# Shaping a nanobody against the MIB/HERC2 domain of MIB2

The target is the MIB/HERC2 domain of the chicken E3 ubiquitin-protein ligase MIB2.

Target sequence: LTRITLKGTFQGAKVVRGPDWEWGNQDGGEGKTGRVVDIRGWDVETGRSVASVTWSDGTTNVYRVGHKGKVDLKCTVEA

Starting nanobody, numbered sequentially along the chain: EVQLVESGGGLVQPGRSLTLSCAASGFTVSKSLMGWYRQAPGKQRELVAAILGNLLDYADSVKGRFTISRDNAKNSIYLQMNSLRPEDTALYYCAADILRNGRYDYWGQGTQVTVSS

A model of the two together, with the target as the first chain:
Amino acid sequence: LTRITLKGTFQGAKVVRGPDWEWGNQDGGEGKTGRVVDIRGWDVETGRSVASVTWSDGTTNVYRVGHKGKVDLKCTVEA
Amino acid sequence: EVQLVESGGGLVQPGRSLTLSCAASGFTVSKSLMGWYRQAPGKQRELVAAILGNLLDYADSVKGRFTISRDNAKNSIYLQMNSLRPEDTALYYCAADILRNGRYDYWGQGTQVTVSS
Repeated sequence: LTRITLKGTFQGAKVVRGPDWEWGNQDGGEGKTGRVVDIRGWDVETGRSVASVTWSDGTTNVYRVGHKGKVDLKCTVEA
Repeated sequence: EVQLVESGGGLVQPGRSLTLSCAASGFTVSKSLMGWYRQAPGKQRELVAAILGNLLDYADSVKGRFTISRDNAKNSIYLQMNSLRPEDTALYYCAADILRNGRYDYWGQGTQVTVSS
């Protein structure tokens, strides 16, 4: 499994779907952007391993940014 | 007031299925990390499955046999348990991590699942 840290992942970061994306068009399609609105851990040992993202259509879901070695999001270069 | 009420436990034969339900009140299930735990006699409580948003996690011992799900309209989570084995016998608890610290701060009373011939 790939060990991945999502550089630049923070509340407010602008993101697009990442290499491990499995969530269809929740983002509105390839290339659509969202904003990280929260980052949390899954358990006491894995802090900051999942992120909540609000997409341009206003919907919010939770995505992996290290949880179980998966990375669902990729930061865009400075919006 | 936060409440978690489990139901659906019972006595079943090996190879059969059960569905556990957990009705929550006092908070919104769809925005919380929710989990099913179980505790067999003489053993420590263990996580069986967890759900947060569309993310799911399972203990290796139940992967492929159990499915956690959520019904937002009923503010409830479920555990579909297929291909039950005697070692699945345990008291099953619904738990919520409302304080977001990974420790599951709220728990139901539990529902007993017994798998026996």

All structures here, and every verdict on whether a change helps, harms or spares binding, are computed rather than measured.

## CDR2 and its neighboring loops

Problem: Asn101, in the binder's CDR3, only grazes target Val44. What does Asn101Asp do?

Solution: Predicted binding is essentially unchanged, so the starting sequence remains the working design. Asp101 is just as peripheral, and its charge finds no partner.

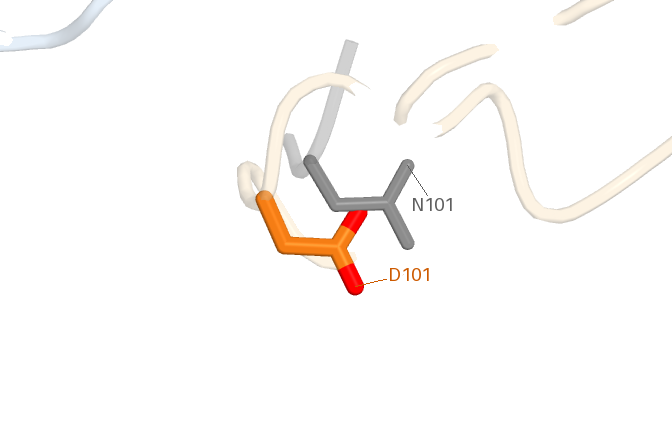
Asn101Asp, with the old side chain gray and the new one orange; target residues, blue in close-ups, are too distant to appear here. The close-ups each come from a single predicted structure, whose polar contacts are dashed; only those that persist from model to model count as bonds in the text.

Problem: In CDR2, Leu52 rests on target Arg40, Trp42 and Val62, and Asn54 on target Trp23 and Asn61. How do Leu52Phe and Asn54Pro fare together?

Solution: The variant comes out behind in the prediction. It has no reliable modelled pose, so contacts cannot tell us which change is responsible.

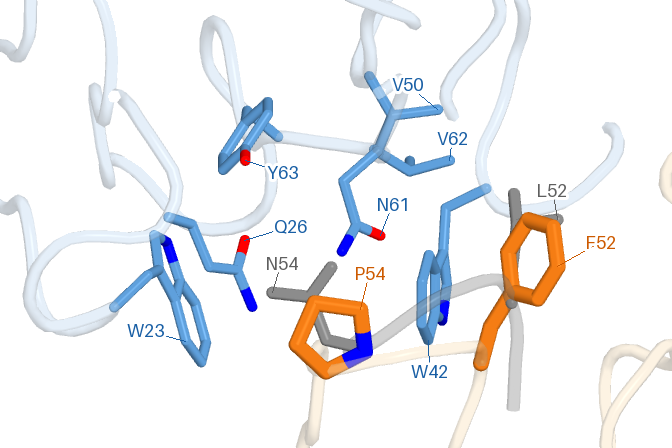
Asn54Pro and Leu52Phe near target Trp23, Trp42, Asn61 and Val62.

Problem: Asn54Val alters the same contact with target Trp23 and Asn61, while Arg100Lys replaces a CDR3 residue that pairs with target Asp38 and lies against target Arg40. What follows?

Solution: Predicted affinity holds about level. Val54 touches target Trp23 and hydrogen-bonds to Asn61 through its backbone, and Lys100 keeps the salt bridge. Both seem to be adequate stand-ins, though neither is kept.

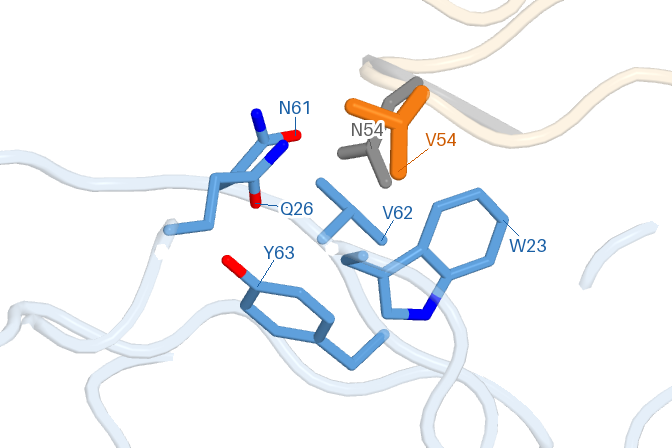
Asn54Val beside target Trp23, Gln26 and Asn61.

Problem: Binder Ile51 hardly reaches target Trp42. Does Ile51Leu matter?

Solution: The prediction is a near tie, and the working design stands. Leu51 remains marginal. Binder Asn54 gains hydrogen bonds to target Gln26 and Asn61, a reminder that extra modelled bonds need not bring a benefit.

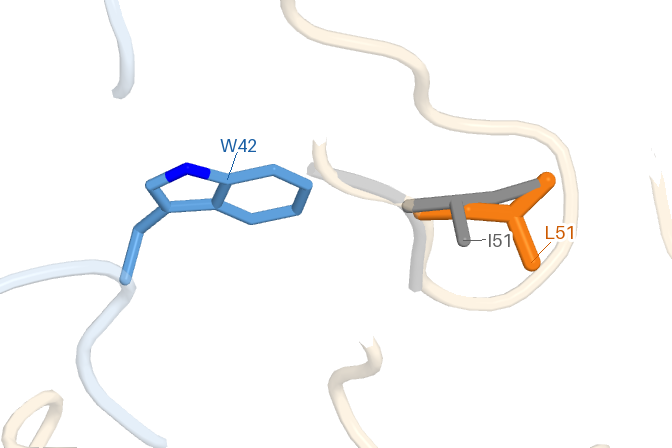
Ile51Leu beside target Trp42.

Problem: Leu33 in CDR1 leans on target Trp42, and Leu55 in CDR2 nestles among target Trp23, Trp42, Val50, Val62, Tyr63 and Arg64. What happens with Leu33Trp and Leu55Ile?

Solution: Predicted affinity falls, and no dependable pose emerges. Added bulk at 33 or altered branching at 55 could spoil the fit around target Trp42, but their effects cannot be separated.

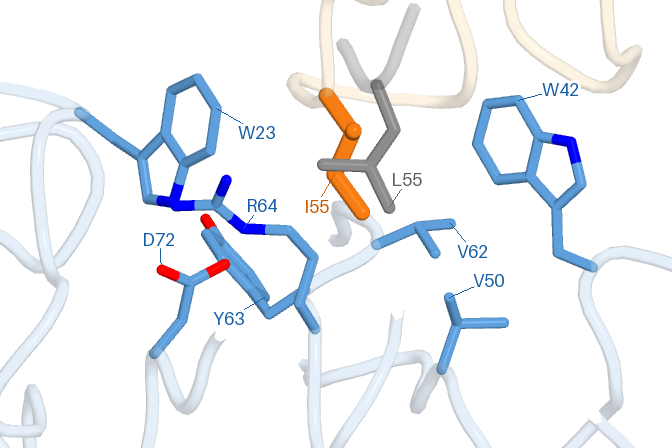
Leu55Ile among target Trp23, Trp42, Val50 and Val62.

Problem: Binder Gly53 skims target Val62, and Asn54 sits against target Trp23 and Asn61. What do the larger side chains of Gly53Val and Asn54Tyr bring?

Solution: Predicted binding stays much the same, and neither change is adopted. Val53 takes over binder Leu52's contact with target Val62, while Tyr54 only brushes the surface. Gains and losses may cancel.

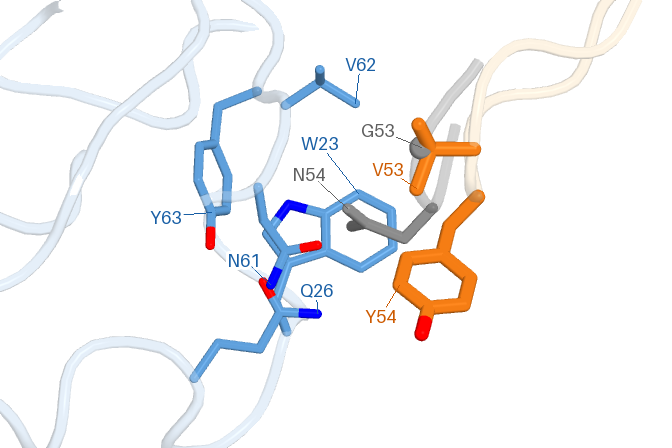
Asn54Tyr and Gly53Val near target Trp23, Asn61 and Val62.

Problem: Arg103 in CDR3 lies against target Val44. How does Arg103Met compare?

Solution: It comes out slightly behind in the prediction. The pose is too uncertain to explain why.

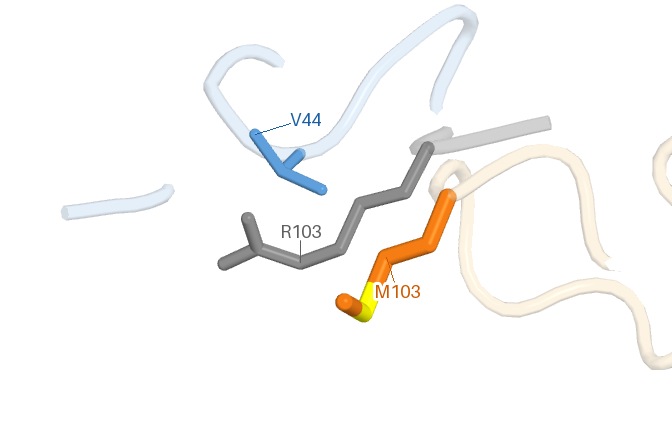
Arg103Met beside target Val44.

Problem: Binder Leu52 contacts target Arg40, Trp42 and Val62. What does Leu52Phe do alone?

Solution: Predicted affinity rises, and this variant becomes the working design. Phe52 keeps those contacts and also reaches target Val50, while binder Asn54 gains hydrogen bonds to target Asn61 and the Val62 backbone. The ring probably fills this hydrophobic patch more completely. That points to proline as the liability in the earlier pairing.

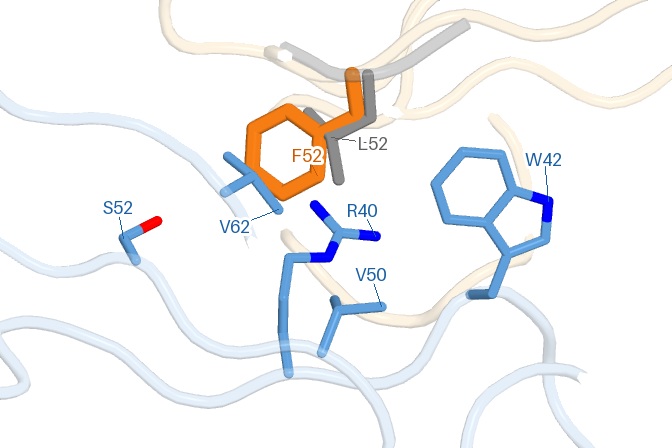
Leu52Phe among target Arg40, Trp42, Val50 and Val62.

## Around target Arg40 and Asn61

Problem: In CDR3, Asn101 lightly touches target Arg40 and Val44, and Gly102 skirts target Arg40, Trp42, Asp43 and Val44. What comes of Asn101Val with Gly102Tyr?

Solution: The pair is predicted to destabilize the complex. Val101 makes no lasting contact, while Tyr102 meets target Arg40 and hydrogen-bonds to Arg48. However, binder Asn54 loses its packing against target Asn61 and its bond to Val62. New contacts on one loop may come at another loop's expense.

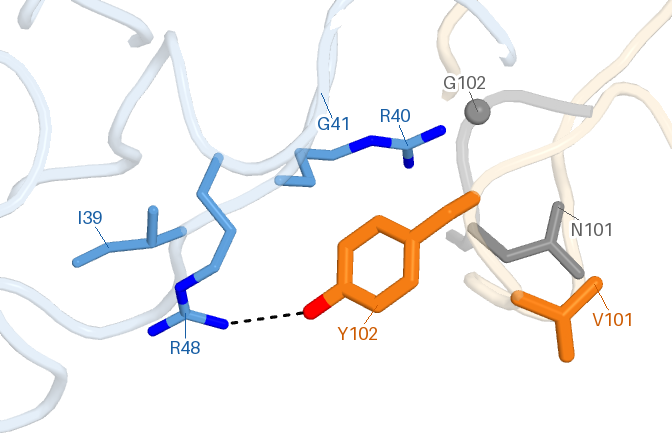
Gly102Tyr and Asn101Val near target Arg40 and Arg48, with the old binder laid onto the new pose.

Problem: Binder Asn54 now rests on target Trp23 and hydrogen-bonds to Gln26, Asn61 and the Val62 backbone. Binder Arg100 pairs with target Asp38 and touches Arg40. How do Asn54Gln and Arg100Gly fare?

Solution: Predicted binding is greatly improved, and both changes enter the working design. Gln54 keeps the same polar network. Gly100 bonds backbone to backbone with target Gly41, and the backbone of binder Ile98 bonds to target Arg40, although the salt bridges from binder positions 97 and 100 vanish. Glycine may let CDR3 settle closer, and glutamine may reach its partners more comfortably; this variant cannot divide the credit.

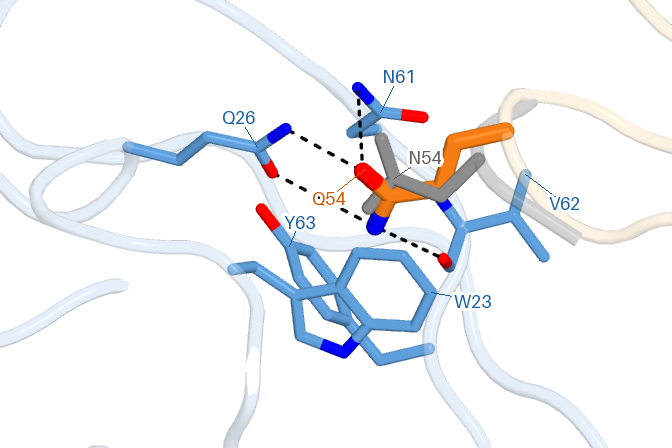
Asn54Gln beside target Trp23, Gln26, Asn61 and Val62.

Problem: Ser32 in CDR1 scarcely meets target Arg40, and Leu56 in CDR2 grazes target Trp42. What do Ser32Asn and Leu56Ile do?

Solution: Together they are predicted to stabilize the complex, and both are carried forward. Asn32 hydrogen-bonds to target Arg40, as does the backbone of binder Asp97, while Ile56 stays peripheral. The longer polar side chain at 32 is a plausible cause, though it is not tested alone.

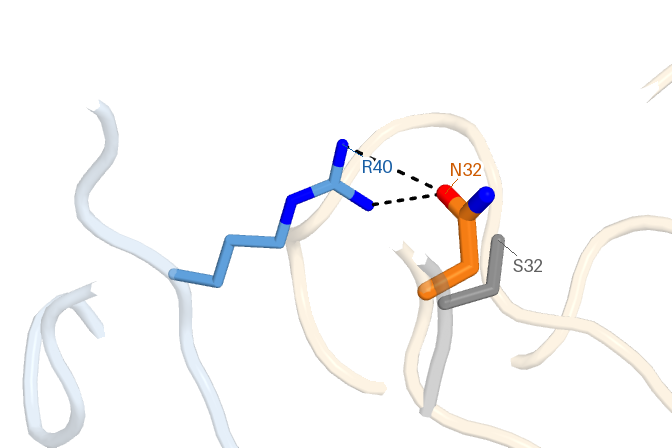
Ser32Asn beside target Arg40.

Problem: Binder Lys31 just brushes target Arg40, and binder Leu99 has no consistent partner. What is the effect of Lys31Ser with Leu99Phe?

Solution: Predicted affinity hardly moves, so the working design stays. Ser31 is equally marginal and Phe99 finds no lasting contact, suggesting that neither side chain contributes much.

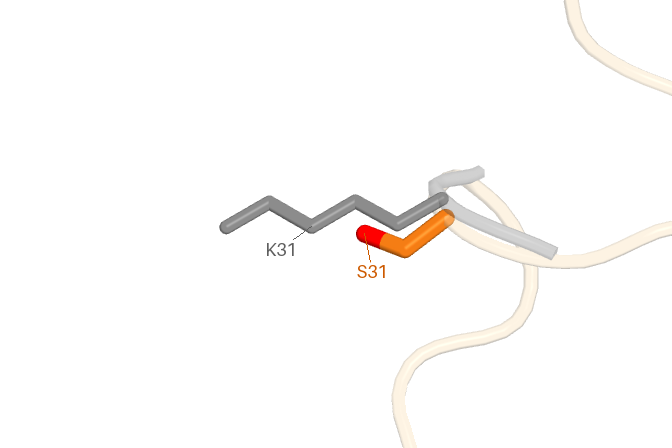
Lys31Ser, with no target residue near enough to draw.

Problem: Binder Gln54 lies against target Trp23 and Asn61 and hydrogen-bonds to Gln26, Asn61 and the Val62 backbone. What does Gln54Val do?

Solution: Predicted affinity falls sharply. Valine retains the packing and its own backbone bond to target Asn61, but its side chain cannot hydrogen-bond, which likely explains the loss. Its earlier tolerance, alongside Arg100Lys, was relative to a design whose Asn54 lacked this network. The cost of a change depends on what it replaces.

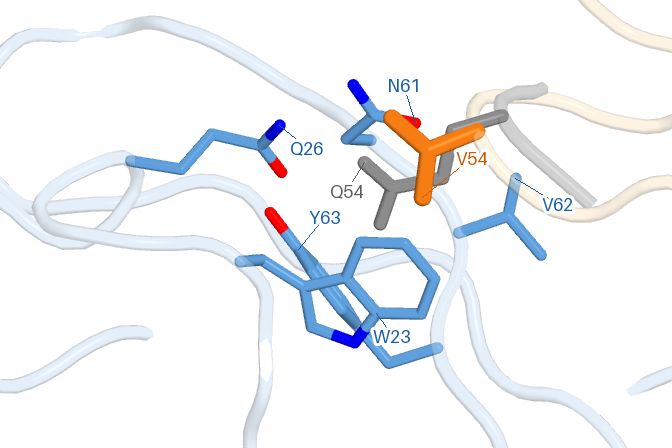
Gln54Val beside target Trp23, Gln26, Asn61 and Val62.

## Target Trp42 and its flanks

Problem: Ala50 in CDR2 sits against target Trp42. How does Ala50Leu fare?

Solution: The variant comes out far behind in the prediction. Leu50 still touches the tryptophan, but binder Gly100 loses its bond to target Gly41, and binder Arg103 leaves target Val44. The extra bulk probably props the surfaces apart.

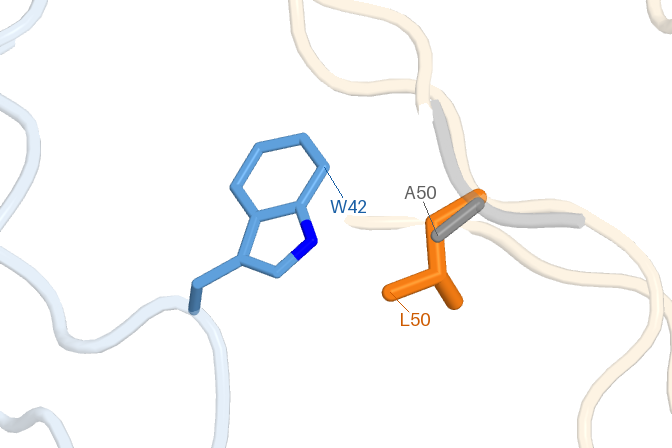
Ala50Leu against target Trp42.

Problem: Binder Lys31 is at the fringe of target Arg40, and binder Gly100 bonds to the backbone of target Gly41. What follows from Lys31Ile and Gly100Arg?

Solution: Predicted binding is reduced. Ile31 has no stable contact. Arg100 pairs with target Asp38 and bonds to the Ile39 backbone, and binder Asp97 regains its salt bridge to target Arg40. Yet the Gly41 bond disappears, along with binder Asn32's bond to Arg40 and binder Arg103's contact with target Val44. The close fit that glycine allows seems worth more than the salt bridges, though Ile31 may share the blame.

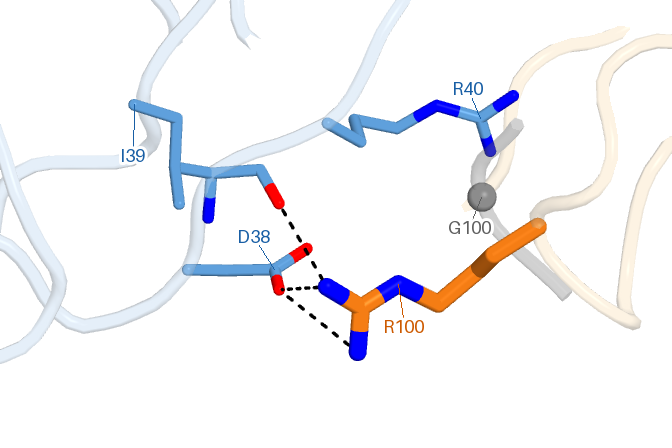
Gly100Arg near target Asp38, Ile39 and Arg40.

Problem: Binder Ile51 makes only glancing contact with target Trp42, while binder Asp57 rests on that ring and forms a salt bridge with target Lys68. What about Ile51Gly with Asp57Arg?

Solution: These changes are predicted to destabilize the complex severely. Arg57 pairs with target Asp43 instead, but approaches the like charge of target Arg48, and binder Ala50 loses touch with Trp42. Gly51 remains peripheral. Charge reversal, a CDR2 loosened by glycine, or both could be responsible.

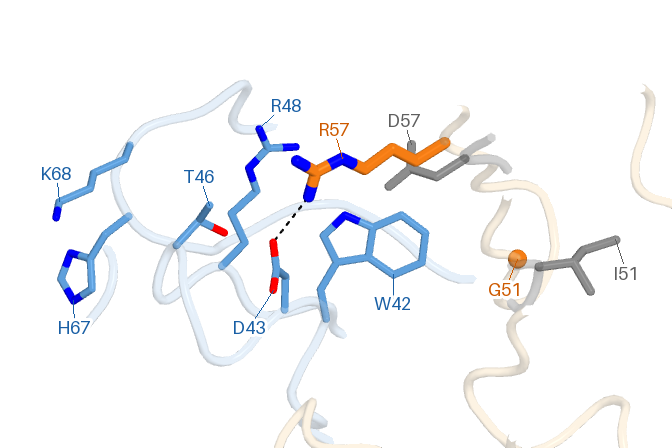
Asp57Arg and Ile51Gly near target Trp42, Asp43, Arg48 and Lys68.

Problem: Binder Gln54 uses both side chain and backbone in its bonds to target Gln26, Asn61 and Val62. What does Gln54Pro do?

Solution: There is a steep fall in predicted affinity. Pro54 touches target Trp23, Asn61 and Val62 but makes none of those bonds, and binder Leu55 loses contact with Val62. Proline has neither a backbone NH nor a polar side chain, and its rigidity may also distort the loop, which fits its earlier showing.

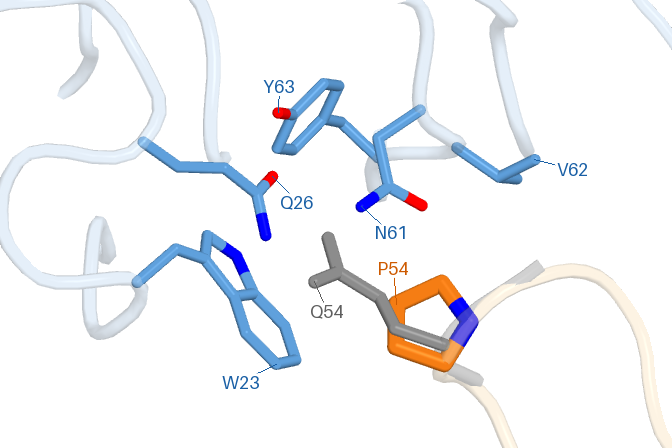
Gln54Pro beside target Trp23, Gln26, Asn61 and Val62.

Problem: Binder Leu55 fits among target Trp23, Trp42, Val50, Val62 and Arg64, while binder Gly102 skims the target from Gly41 to Val44. How do Leu55Val and Gly102Asn fare?

Solution: Predicted binding is greatly reduced. Val55 gains target Tyr63 and His67 but no longer reaches Trp23. Asn102 presses against the target and bonds to its Gly41 backbone, while binder Gly100 loses its own bond there. Either change could shift the fit, and both positions also featured in earlier unfavorable pairs.

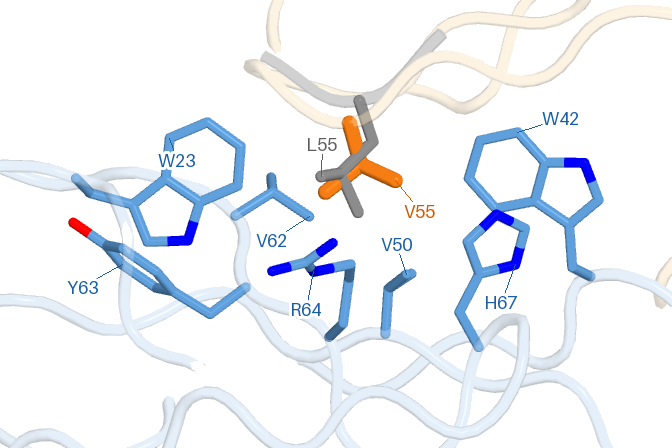
Leu55Val among target Trp23, Trp42, Val50, Val62 and His67.

## The CDR1 side

Problem: Binder Thr28 has no regular contact with the target, and binder Lys31 grazes target Arg40. What do Thr28Ser and Lys31Ser do?

Solution: Predicted binding is about unchanged, and the working design is retained. Neither serine gains a partner, as might be expected at the rim of an interface.

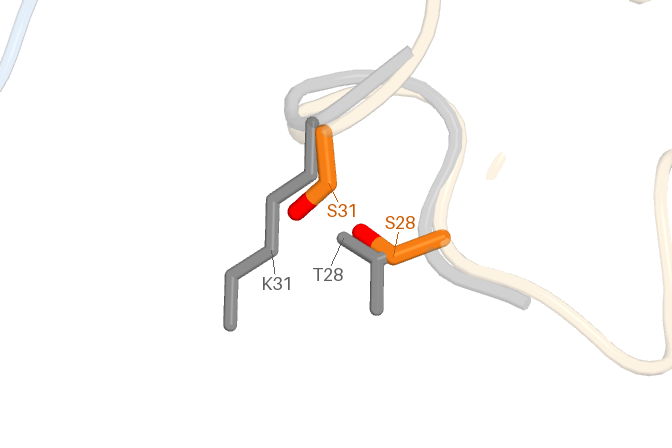
Lys31Ser and Thr28Ser, with no target residue near enough to draw.

## The whole interface

The best design carries Ser32Asn, Leu52Phe, Asn54Gln, Leu56Ile and Arg100Gly. It comes out far ahead of the starting nanobody in the prediction, and its interface is modelled with confidence.

Final sequence: EVQLVESGGGLVQPGRSLTLSCAASGFTVSKNLMGWYRQAPGKQRELVAAIFGQLIDYADSVKGRFTISRDNAKNSIYLQMNSLRPEDTALYYCAADILGNGRYDYWGQGTQVTVSS

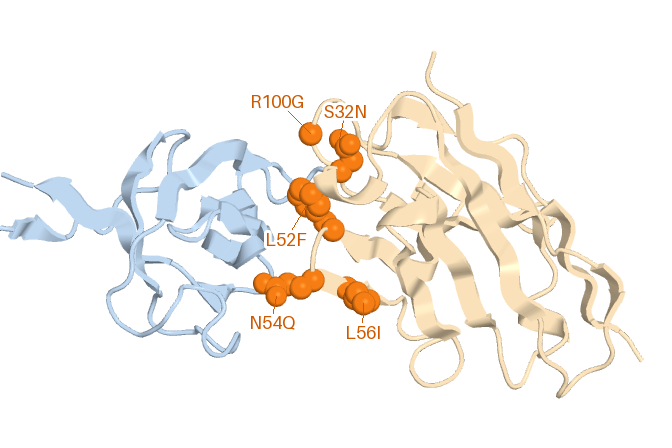
The final complex, with the target pale blue, the binder pale orange and the side chains that differ from the start as orange spheres.

The predictions favor a closely fitted hydrophobic center on target Trp42, Val50 and Val62. The binder supplies it with an aromatic ring at 52, a small alanine at 50, and leucines at 33 and 55. On one flank, they favor glutamine at binder position 54, bonding to target Gln26, Asn61 and the Val62 backbone. Nearby, the binder's acidic Asp57 complements target Lys68.

Around target Arg40 and Gly41, the favored designs rely on hydrogen bonds rather than salt bridges, using binder Asn32 and the backbone of Asp97, Ile98 and Gly100. Binder Arg103 adds a contact with target Val44, whereas binder positions 28, 31 and 99 appear to matter little.

The clearest things to avoid in the binder are leucine's bulk at 50 and the loss of hydrogen bonding at 54. On the weaker evidence of paired changes, the predictions also disfavor tryptophan at 33, beta-branched residues at 55, glycine at 51, a positive charge at 57, and larger residues in place of the glycines at 100 and 102.